# Editing an antibody against SepF

An arginine on a helix of SepF, a cell division protein from Actinomycetes, brings a long, positively charged side chain to the site studied here. Nonpolar residues and a second arginine, on a strand, lie nearby. All structures and binding effects below come from a prediction model, not from laboratory tests.

Target sequence: MVKTLHPQNYADVYHVGDYFRQGNSVLMDLSALPNAEARQLVDFAAGMVVARDGSMERVASKVFLLTHPKEDA

Starting antibody Fv: VH: EVQLVESGGGLVQPGGSLRLSCVASGLSFDDDRSSWVRQAPGKGLEWVSAISINGRYTYYSDSVKGRFTISRDSSMNTLYLQMDSLRVEDTAVYFCAREGDLIDDDDGDFYDVLEYWGQGTLVTVSS VL: QSVVTQPPSVSAAPGQKVTISCSGGSFSSGSPDVSWYQQLPGTAPKLLIYDDKKRPSGIPDRFSGSKSGTSATLDITGLQTGDEADYYCGTWQYSRYRYVFGGGTKLTVL

Here is the predicted structure of the unmutated complex.
Amino acid sequence: MVKTLHPQNYADVYHVGDYFRQGNSVLMDLSALPNAEARQLVDFAAGMVVARDGSMERVASKVFLLTHPKEDA
Amino acid sequence: EVQLVESGGGLVQPGGSLRLSCVASGLSFDDDRSSWVRQAPGKGLEWVSAISINGRYTYYSDSVKGRFTISRDSSMNTLYLQMDSLRVEDTAVYFCAREGDLIDDDDGDFYDVLEYWGQGTLVTVSS
Amino acid sequence: QSVVTQPPSVSAAPGQKVTISCSGGSFSSGSPDVSWYQQLPGTAPKLLIYDDKKRPSGIPDRFSGSKSGTSATLDITGLQTGDEADYYCGTWQYSRYRYVFGGGTKLTVL
Repeated sequence: MVKTLHPQNYADVYHVGDYFRQGNSVLMDLSALPNAEARQLVDFAAGMVVARDGSMERVASKVFLLTHPKEDA
Repeated sequence: EVQLVESGGGLVQPGGSLRLSCVASGLSFDDDRSSWVRQAPGKGLEWVSAISINGRYTYYSDSVKGRFTISRDSSMNTLYLQMDSLRVEDTAVYFCAREGDLIDDDDGDFYDVLEYWGQGTLVTVSS
Repeated sequence: QSVVTQPPSVSAAPGQKVTISCSGGSFSSGSPDVSWYQQLPGTAPKLLIYDDKKRPSGIPDRFSGSKSGTSATLDITGLQTGDEADYYCGTWQYSRYRYVFGGGTKLTVL
């Protein structure tokens, strides 16, 4: 359910997108990226999550949690 | 030297439209997220809208969603706010702001900070 | 919606210290970085503190910030009459894709 990813460059955005589209929550640790690439990847993640009515939360300095909308109870 | 210069404010009747512009020099709107922030007379700061770094995503406060549209023109280094269906409560000074990555930080962190500000343009909505 | 609360006003004599608080639901979940802005009368806001406690170049060390638990604070020591301004905290809320300011605090130097 939760996939932890450590993108090493912006091209790793495909992995973030793939795991999220498969229905996983993604914990995205951007500490290996230069700040410019990290901000661009956060930008991608925010847009992807908004498009899927999901949620994004900054859980630590360069660590973000992406979640899908929870099912109605 | 960084400068952000807003223009396009003025007096308009309720239901009217205005387009605000913000021209940047010394920085590029393509390099980070940009925002519009407003301040009604005697009130606090209210964030209005933002556009993502790559320009693909736009974000709006609930008070303006559906009425305002943020955009930018990379060739003119200009940020826009199209304001439609204006209401009296939209009366405010509108500031352009660009986020910054404060590069002198020693930890390689990035920050969500409104680093650069224009001086604002006044929009008055009055019948 | 998330509310970020600041005291509406604070005051102290020249040379003294004030503390301005900033608290709300946006600071109790996740790990937001908090910025502080100074707005002198009739002017645009100016960045004063970023990442909870860091100062941009040109901001004197009499301005300091900290964050603990669900609140952030701005301390101003050695108060000067030129410090009279409105002070705002702010942060980006990733869960709501928006920037949020506190309500603002008017500092009066008496």

Numbering is sequential along each chain. Antibody residues are introduced as heavy-chain or light-chain, and the partners they contact are always SepF's. The two arginines are SepF's Arg39 and Arg58. Each mutant is built from and compared with the template, the best design so far.

## Mutant 1

Lysine goes in place of heavy-chain Ile53, which lies against Arg39 and hydrogen-bonds through its backbone to Asp43. Arginine goes in place of light-chain Ser29, which grazes Glu57.

The mutant is inferior by the score and has no reliable placement. A lysine beside Arg39 may be repelled.

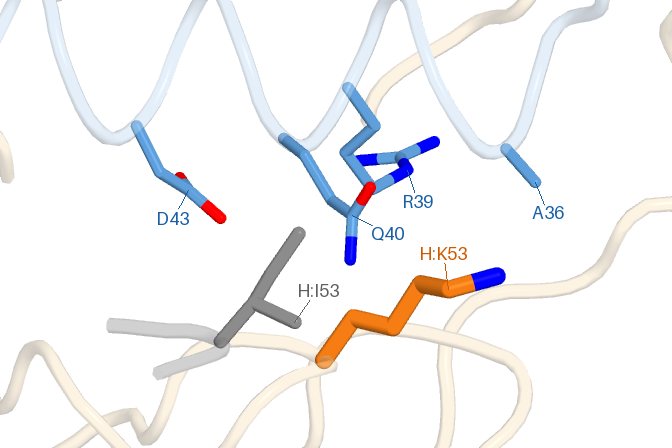
Lysine in place of heavy-chain Ile53 near Arg39 and Asp43, with the old side chain gray, the new orange and SepF residues blue. Throughout, dashed lines are the polar contacts of just the one model drawn; some don't hold up in repeat predictions, and the text doesn't count them.

## Mutant 2

The light chain takes tyrosine in place of both Ser29 (grazing Glu57) and Asp33 (salt-bridged to Arg58), glutamate in place of Tyr94 (against Val42, Met56, Arg58 and Phe64), and methionine in place of Ser95 (backbone-bonded to Met56).

It comes out far behind in the prediction, with its position uncertain. Putting a charge where a ring covered largely nonpolar surface is one plausible cost.

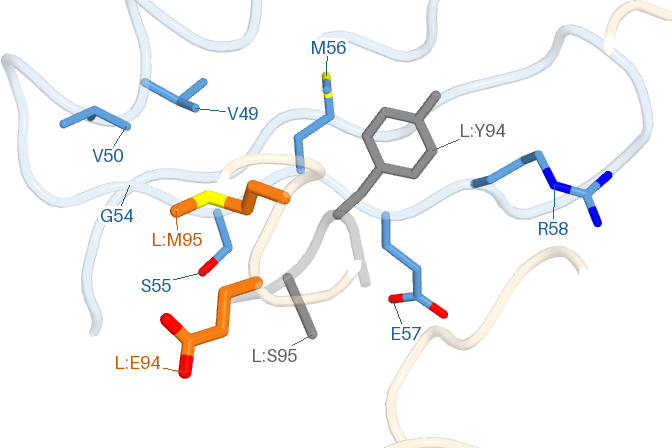
Light-chain Glu94 and Met95 near SepF's Met56 and Arg58.

## Mutant 3

This mutant has leucine in place of heavy-chain Tyr59, which brushes Asp43, Ala46 and Gly47, and asparagine in place of light-chain Tyr97, which covers Ala46, Val50 and Met56.

It is inferior by the score. Leu59 makes no lasting contact and Asn97 keeps only Val50, suggesting that a small polar group cannot cover this nonpolar patch.

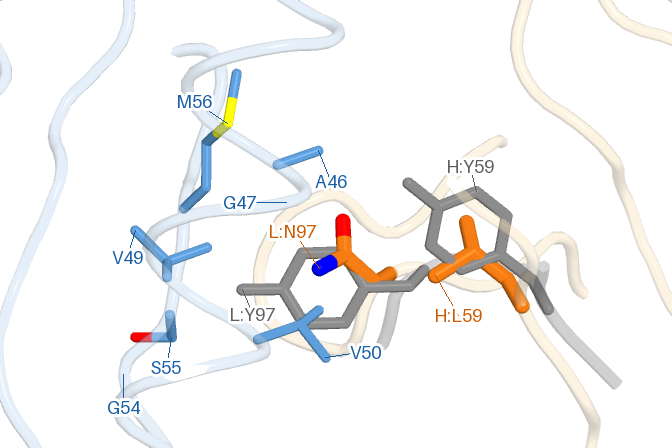
Light-chain Asn97 and heavy-chain Leu59 near SepF's Ala46 and Val50.

## Mutant 4

Leucine goes in place of both heavy-chain Asp32, salt-bridged to Arg39, and heavy-chain Phe110, nestled among Asn35, Ala38, Arg39, Lys62 and Phe64.

The prediction is about level, so the template stays. Leu110 keeps those neighbours and adds a backbone hydrogen bond to Arg58. Leu32 still touches Arg39, but its salt bridge and that of heavy-chain Glu99 disappear. Gains and losses may cancel.

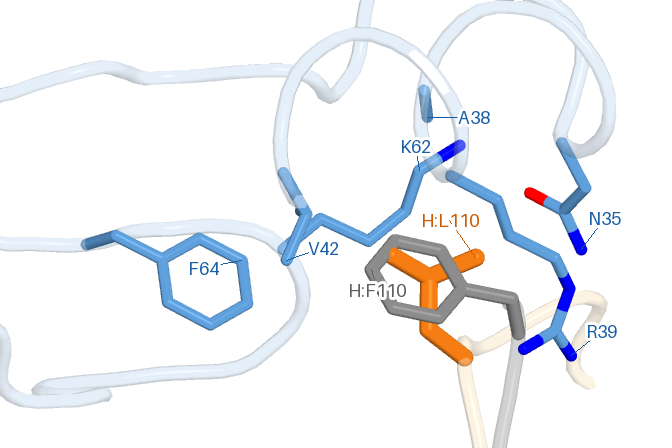
Heavy-chain Leu110 among SepF's Asn35, Ala38 and Phe64.

## Mutant 5

The heavy chain takes arginine in place of Tyr57 (against Gly47), phenylalanine in place of Tyr59 (brushing the same helix) and isoleucine in place of Gly108 (backbone-bonded to Asn35). Aspartate goes in place of light-chain Ser31, which meets Val59 and the backbone of Arg58.

This mutant comes out behind in the prediction. The model cannot place it with confidence, leaving the cause open.

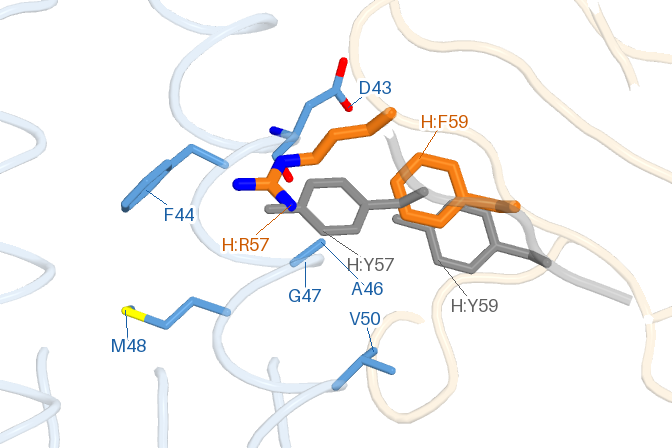
Heavy-chain Arg57 and Phe59 near SepF's Asp43 and Gly47.

## Mutant 6

Leucine in place of heavy-chain Phe110, in its pocket by Phe64, is now paired with glutamine in place of heavy-chain Asp112, which forms salt bridges with both arginines.

The result is inferior by the score. Leu110 loses Arg39, and Gln112 only skims Arg39 and Val42. Heavy-chain Tyr59 gains contacts, but apparently too little replaces the lost ones.

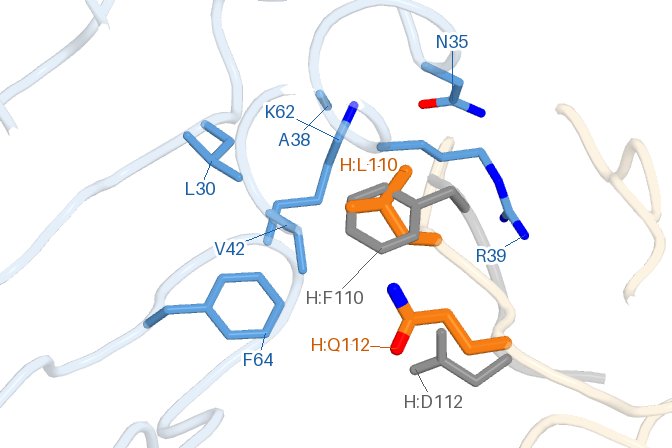
Heavy-chain Leu110 and Gln112 near SepF's Arg39, Val42 and Phe64.

## Mutant 7

Phenylalanine goes in place of heavy-chain Tyr57, beside Gly47. The light chain takes glutamine in place of Asp33, the partner of Arg58, plus serine in place of Tyr94 and lysine in place of Tyr97, both of which rest on Met56.

The mutant falls far behind in the prediction and finds no dependable pose. Removing both light-chain rings probably uncovers the nonpolar patch.

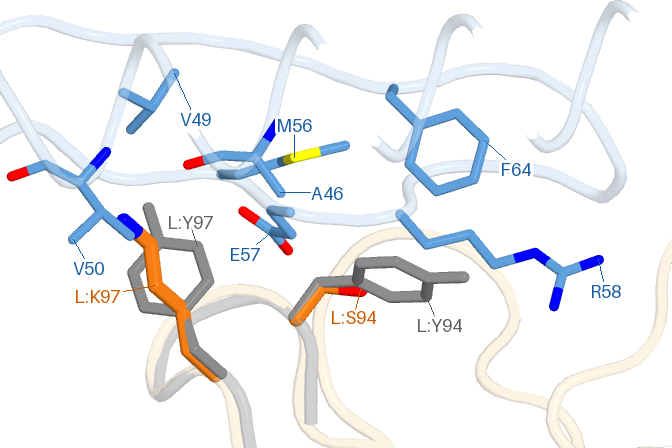
Light-chain Ser94 and Lys97, laid onto the template's pose, near SepF's Val50, Met56 and Phe64.

## Mutant 8

Here tryptophan stands in place of heavy-chain Asp32 and tyrosine in place of heavy-chain Asp112. Both acids pair with Arg39, and Asp112 also with Arg58.

By the score, it is inferior. Trp32 lies against Arg39 and Tyr112 against Val42, while heavy-chain Tyr111 loses its backbone bond to Arg39. The new packing seems not to repay the polar losses.

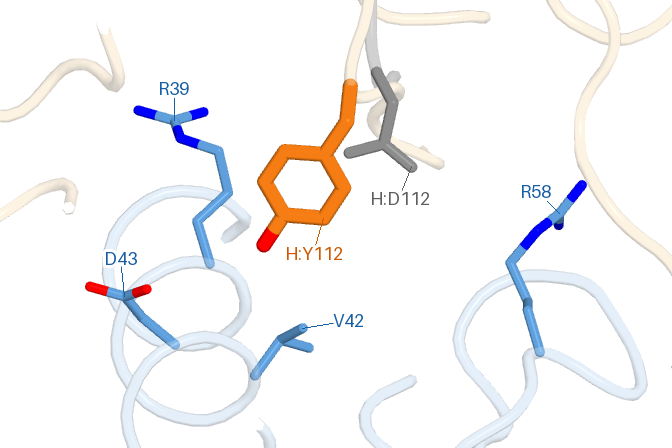
Heavy-chain Tyr112 near SepF's Arg39, Val42 and Arg58.

## Mutant 9

Asparagine goes in place of heavy-chain Asp109, which hydrogen-bonds to Asn35 and Ser61 and touches Lys62. Phenylalanine goes in place of light-chain Tyr94, against Met56, Arg58 and Phe64.

The mutant is far inferior by the score, with no trustworthy pose. Both edits preserve shape, so the lost charge, the lost hydroxyl or both may matter.

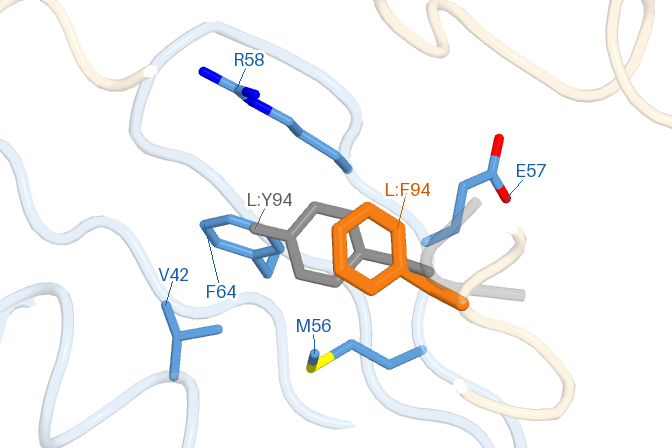
Light-chain Phe94 near SepF's Met56, Arg58 and Phe64.

## Mutant 10

The heavy chain takes asparagine in place of Asp101 (grazing Asn35), serine in place of Phe110 (in the Phe64 pocket) and glutamate in place of Asp112 (bridging the arginines). Valine goes in place of light-chain Tyr97, over Ala46, Val50 and Met56.

It comes out behind in the prediction, and its placement is unclear. Serine and valine may be too small for the surfaces the rings covered.

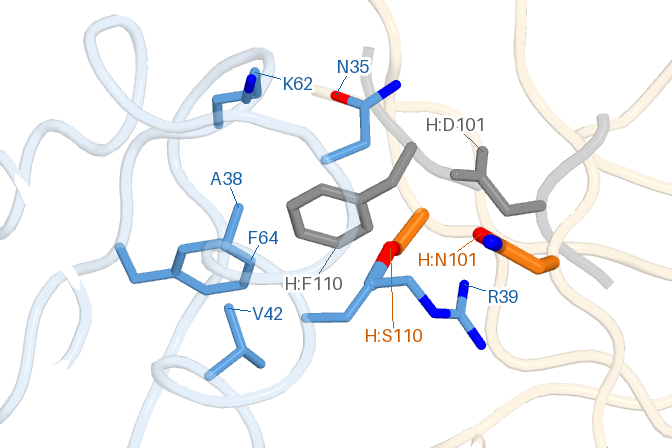
Heavy-chain Ser110 and Asn101 near SepF's Asn35, Arg39 and Phe64.

## Mutant 11

Leucine goes in place of heavy-chain Asp109, which meets Asn35, Ser61 and Lys62, and glutamine in place of light-chain Gly30, backbone-bonded to Glu57.

This pair is inferior by the score. Leu109 keeps Asn35 and Lys62 but cannot bond to Ser61. Gln30 loses Glu57, and heavy-chain Asp112 loses its salt bridge to Arg39. These missing polar links may explain the decline.

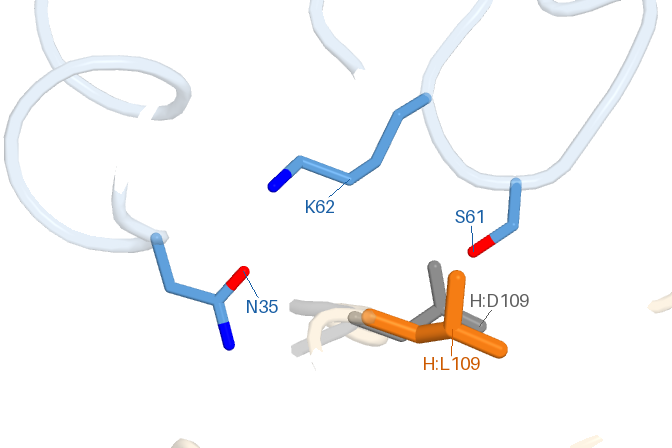
Heavy-chain Leu109 near SepF's Asn35, Ser61 and Lys62.

## Mutant 12

The heavy chain takes phenylalanine in place of both Arg56 and Tyr57, glycine in place of Asp107 and isoleucine in place of Asp112. Tyr57 touches Gly47 and Asp112 bridges the arginines, while the others have no stable partner.

The mutant comes out ahead in the prediction and becomes the template, with all four edits. None of the new residues holds a steady contact with SepF, so contacts do not explain the gain. The Asp112 salt bridges evidently can be spared in this combination.

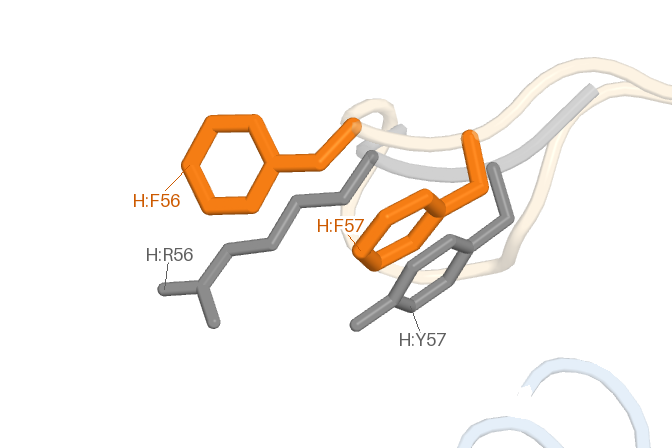
Heavy-chain Phe56 and Phe57, with the old binder laid onto the new pose and no SepF residue close enough to draw.

## Mutant 13

Glycine goes in place of heavy-chain Ser52, which grazes Asp43, and lysine in place of heavy-chain Tyr111, backbone-bonded to Arg39.

It is far inferior by the score. Gly52 still grazes Asp43, but Lys111 loses touch with SepF. Its charge may be unwelcome near the arginines, or the ring may have supported the loop.

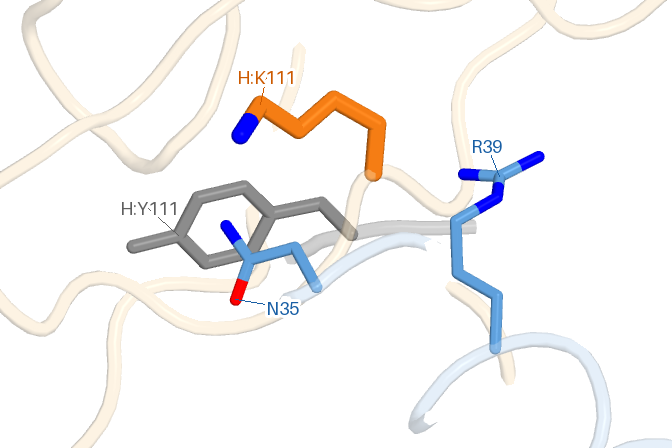
Heavy-chain Lys111 near SepF's Asn35 and Arg39.

## Mutant 14

The heavy chain takes glycine in place of Asn54 (skimming Tyr10 and Asp43), leucine in place of Tyr59 (now against Gly47) and aspartate in place of Gly100 (backbone-bonded to Arg39). Lysine goes in place of light-chain Arg96, which brushes Val50.

The prediction puts it far behind, without a settled pose. Adding and removing glycines could reshape the loops.

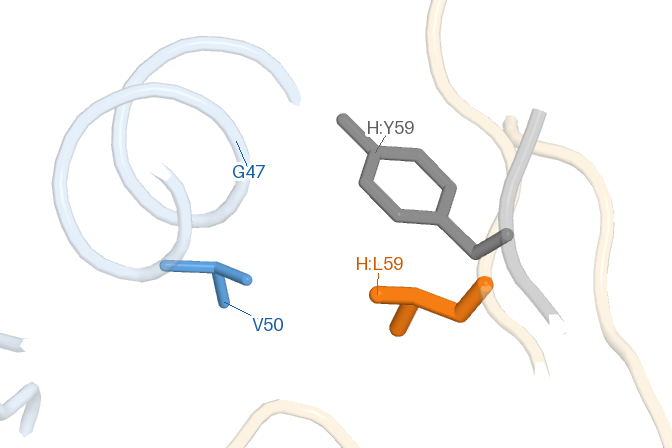
Heavy-chain Leu59 near SepF's Gly47 and Val50.

## Mutant 15

Aspartate goes in place of heavy-chain Ile103, which has no steady partner. Leucine goes in place of heavy-chain Phe110, now against Asn35, Ala38, Arg39, Val42 and Phe64 and backbone-bonded to Arg58.

The mutant is superior by the score, and both edits enter the template. Leu110 keeps Asn35, Ala38, Phe64 and the Arg58 bond. Asp103 stays clear of SepF, but heavy-chain Asp105 and Asp106 now hydrogen-bond to Asn35, and Asp106 touches Pro34. The loop may seat better, although heavy-chain Asp32 loses its salt bridge. Since earlier mutants with Leu110 did not advance, leucine alone cannot take the credit.

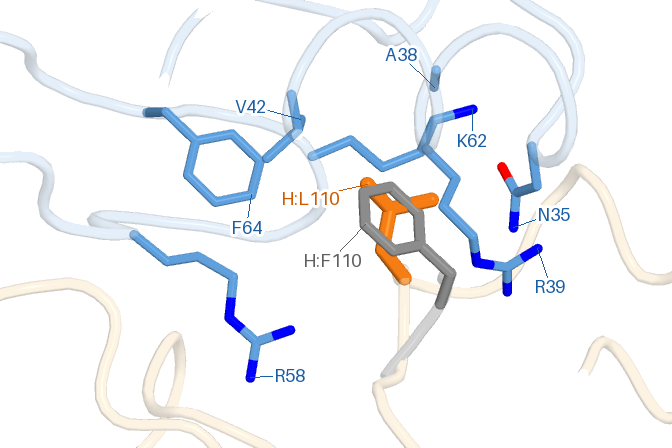
Heavy-chain Leu110 near SepF's Asn35, Ala38, Arg58 and Phe64.

## Mutant 16

The heavy chain takes methionine in place of Asn54 (brushing Asp43 and Phe44) and glutamine in place of Gly100 (brushing Arg39). The light chain takes tryptophan in place of Asp33 (grazing Arg58) and isoleucine in place of Tyr94 (against Met56, Arg58 and Phe64).

It comes out far behind in the prediction. The pose shifts, Trp33 meets Arg58, and Ile94 keeps only Met56, probably lacking the ring's reach. Other heavy-chain acids replace Asp101 at Arg39, and the Asp105 bond to Asn35 disappears.

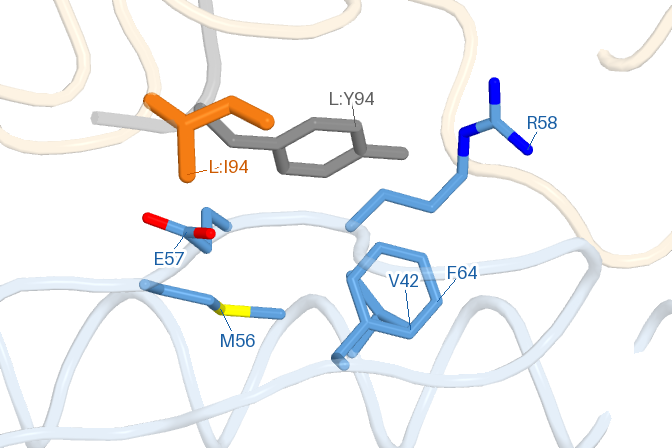
Light-chain Ile94 near SepF's Met56, Arg58 and Phe64.

## Mutant 17

The current template receives glycine in place of heavy-chain Ser52 and lysine in place of heavy-chain Tyr111, which lightly touch Asp43 and Arg39 respectively.

As in mutant 13, the result is far inferior by the score. Lys111 again has no stable partner, and heavy-chain Ile53, Asp101 and Asp105 lose contacts. Residues at the edge of the interface may help position those within it.

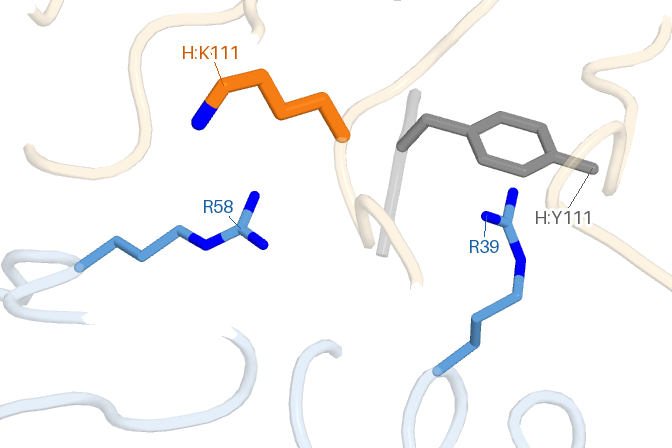
Heavy-chain Lys111 near SepF's Arg39 and Arg58.

## Mutant 18

The heavy chain takes glycine in place of Ile53 (against Arg39, Gln40 and Asp43) and isoleucine in place of Leu110 (against Asn35, Ala38 and Phe64). The light chain takes alanine in place of Ser95 (backbone-bonded to Met56) and phenylalanine in place of Tyr97, which covers the nonpolar patch and bonds to the Gly54 and Met56 backbones.

This mutant lands far behind in the prediction. Gly53 loses SepF, Ile110 trades Asn35 for Lys62, and Ala95 only grazes Met56. Phe97 still packs but lacks the hydrogen bonds. The losses probably add up.

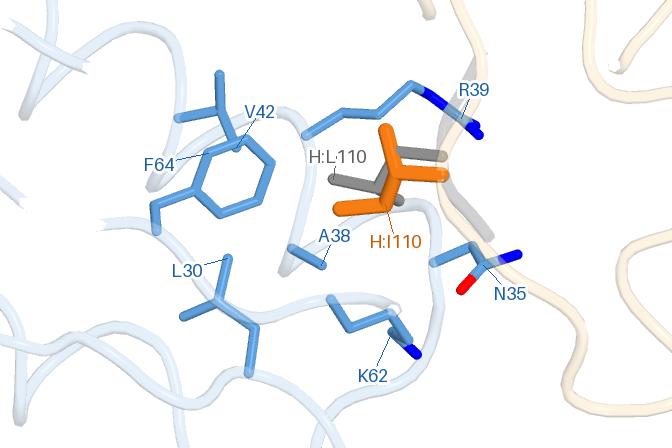
Heavy-chain Ile110 near SepF's Ala38, Lys62 and Phe64.

## The final design

Mutant 15 is the best overall, carrying heavy-chain Phe56, Phe57, Asp103, Gly107, Leu110 and Ile112. It is far superior to the start by the score, with a moderately confident predicted interface.

Final sequence: VH: EVQLVESGGGLVQPGGSLRLSCVASGLSFDDDRSSWVRQAPGKGLEWVSAISINGFFTYYSDSVKGRFTISRDSSMNTLYLQMDSLRVEDTAVYFCAREGDLDDDDGGDLYIVLEYWGQGTLVTVSS VL: QSVVTQPPSVSAAPGQKVTISCSGGSFSSGSPDVSWYQQLPGTAPKLLIYDDKKRPSGIPDRFSGSKSGTSATLDITGLQTGDEADYYCGTWQYSRYRYVFGGGTKLTVL

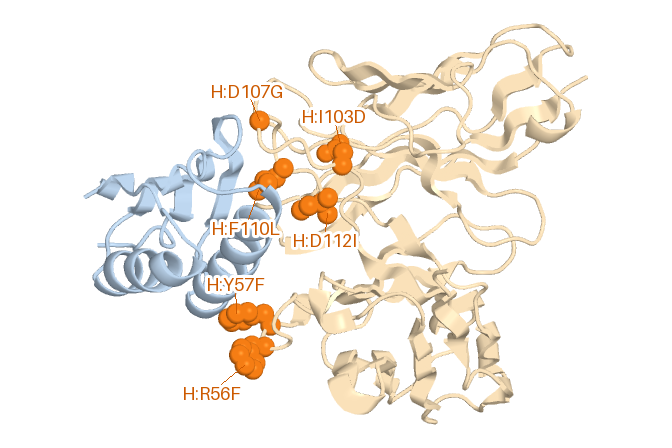
The final complex, with SepF pale blue, the antibody pale orange and the side chains changed from the start as orange spheres.

## What SepF wants from a binder

The predictions favor tyrosines at light-chain 94 and 97, covering the nonpolar surface around SepF's Met56, with light-chain Ser95 bonding to its backbone. Every mutant altering either tyrosine falls behind, even with phenylalanine, though always alongside other edits.

In the heavy chain, they favor leucine or phenylalanine at 110 against SepF's Ala38 and Phe64, and Ile53 against the helix bearing Arg39. In the final model, heavy-chain Phe57 and Tyr59 also rest on that helix, and charges are paired: heavy-chain Asp101 with Arg39, Asp109 with Arg58, and Arg33 with Asp43. Heavy-chain Asp105, Asp106 and Gly108 hydrogen-bond to Asn35.

The predictions argue against lysines near Arg39, shrinking the nonpolar anchors, neutralizing heavy-chain Asp109, and changing heavy-chain Ser52 and Tyr111 together. They do not demand every salt bridge, and they leave room for edits that make no direct contact with SepF.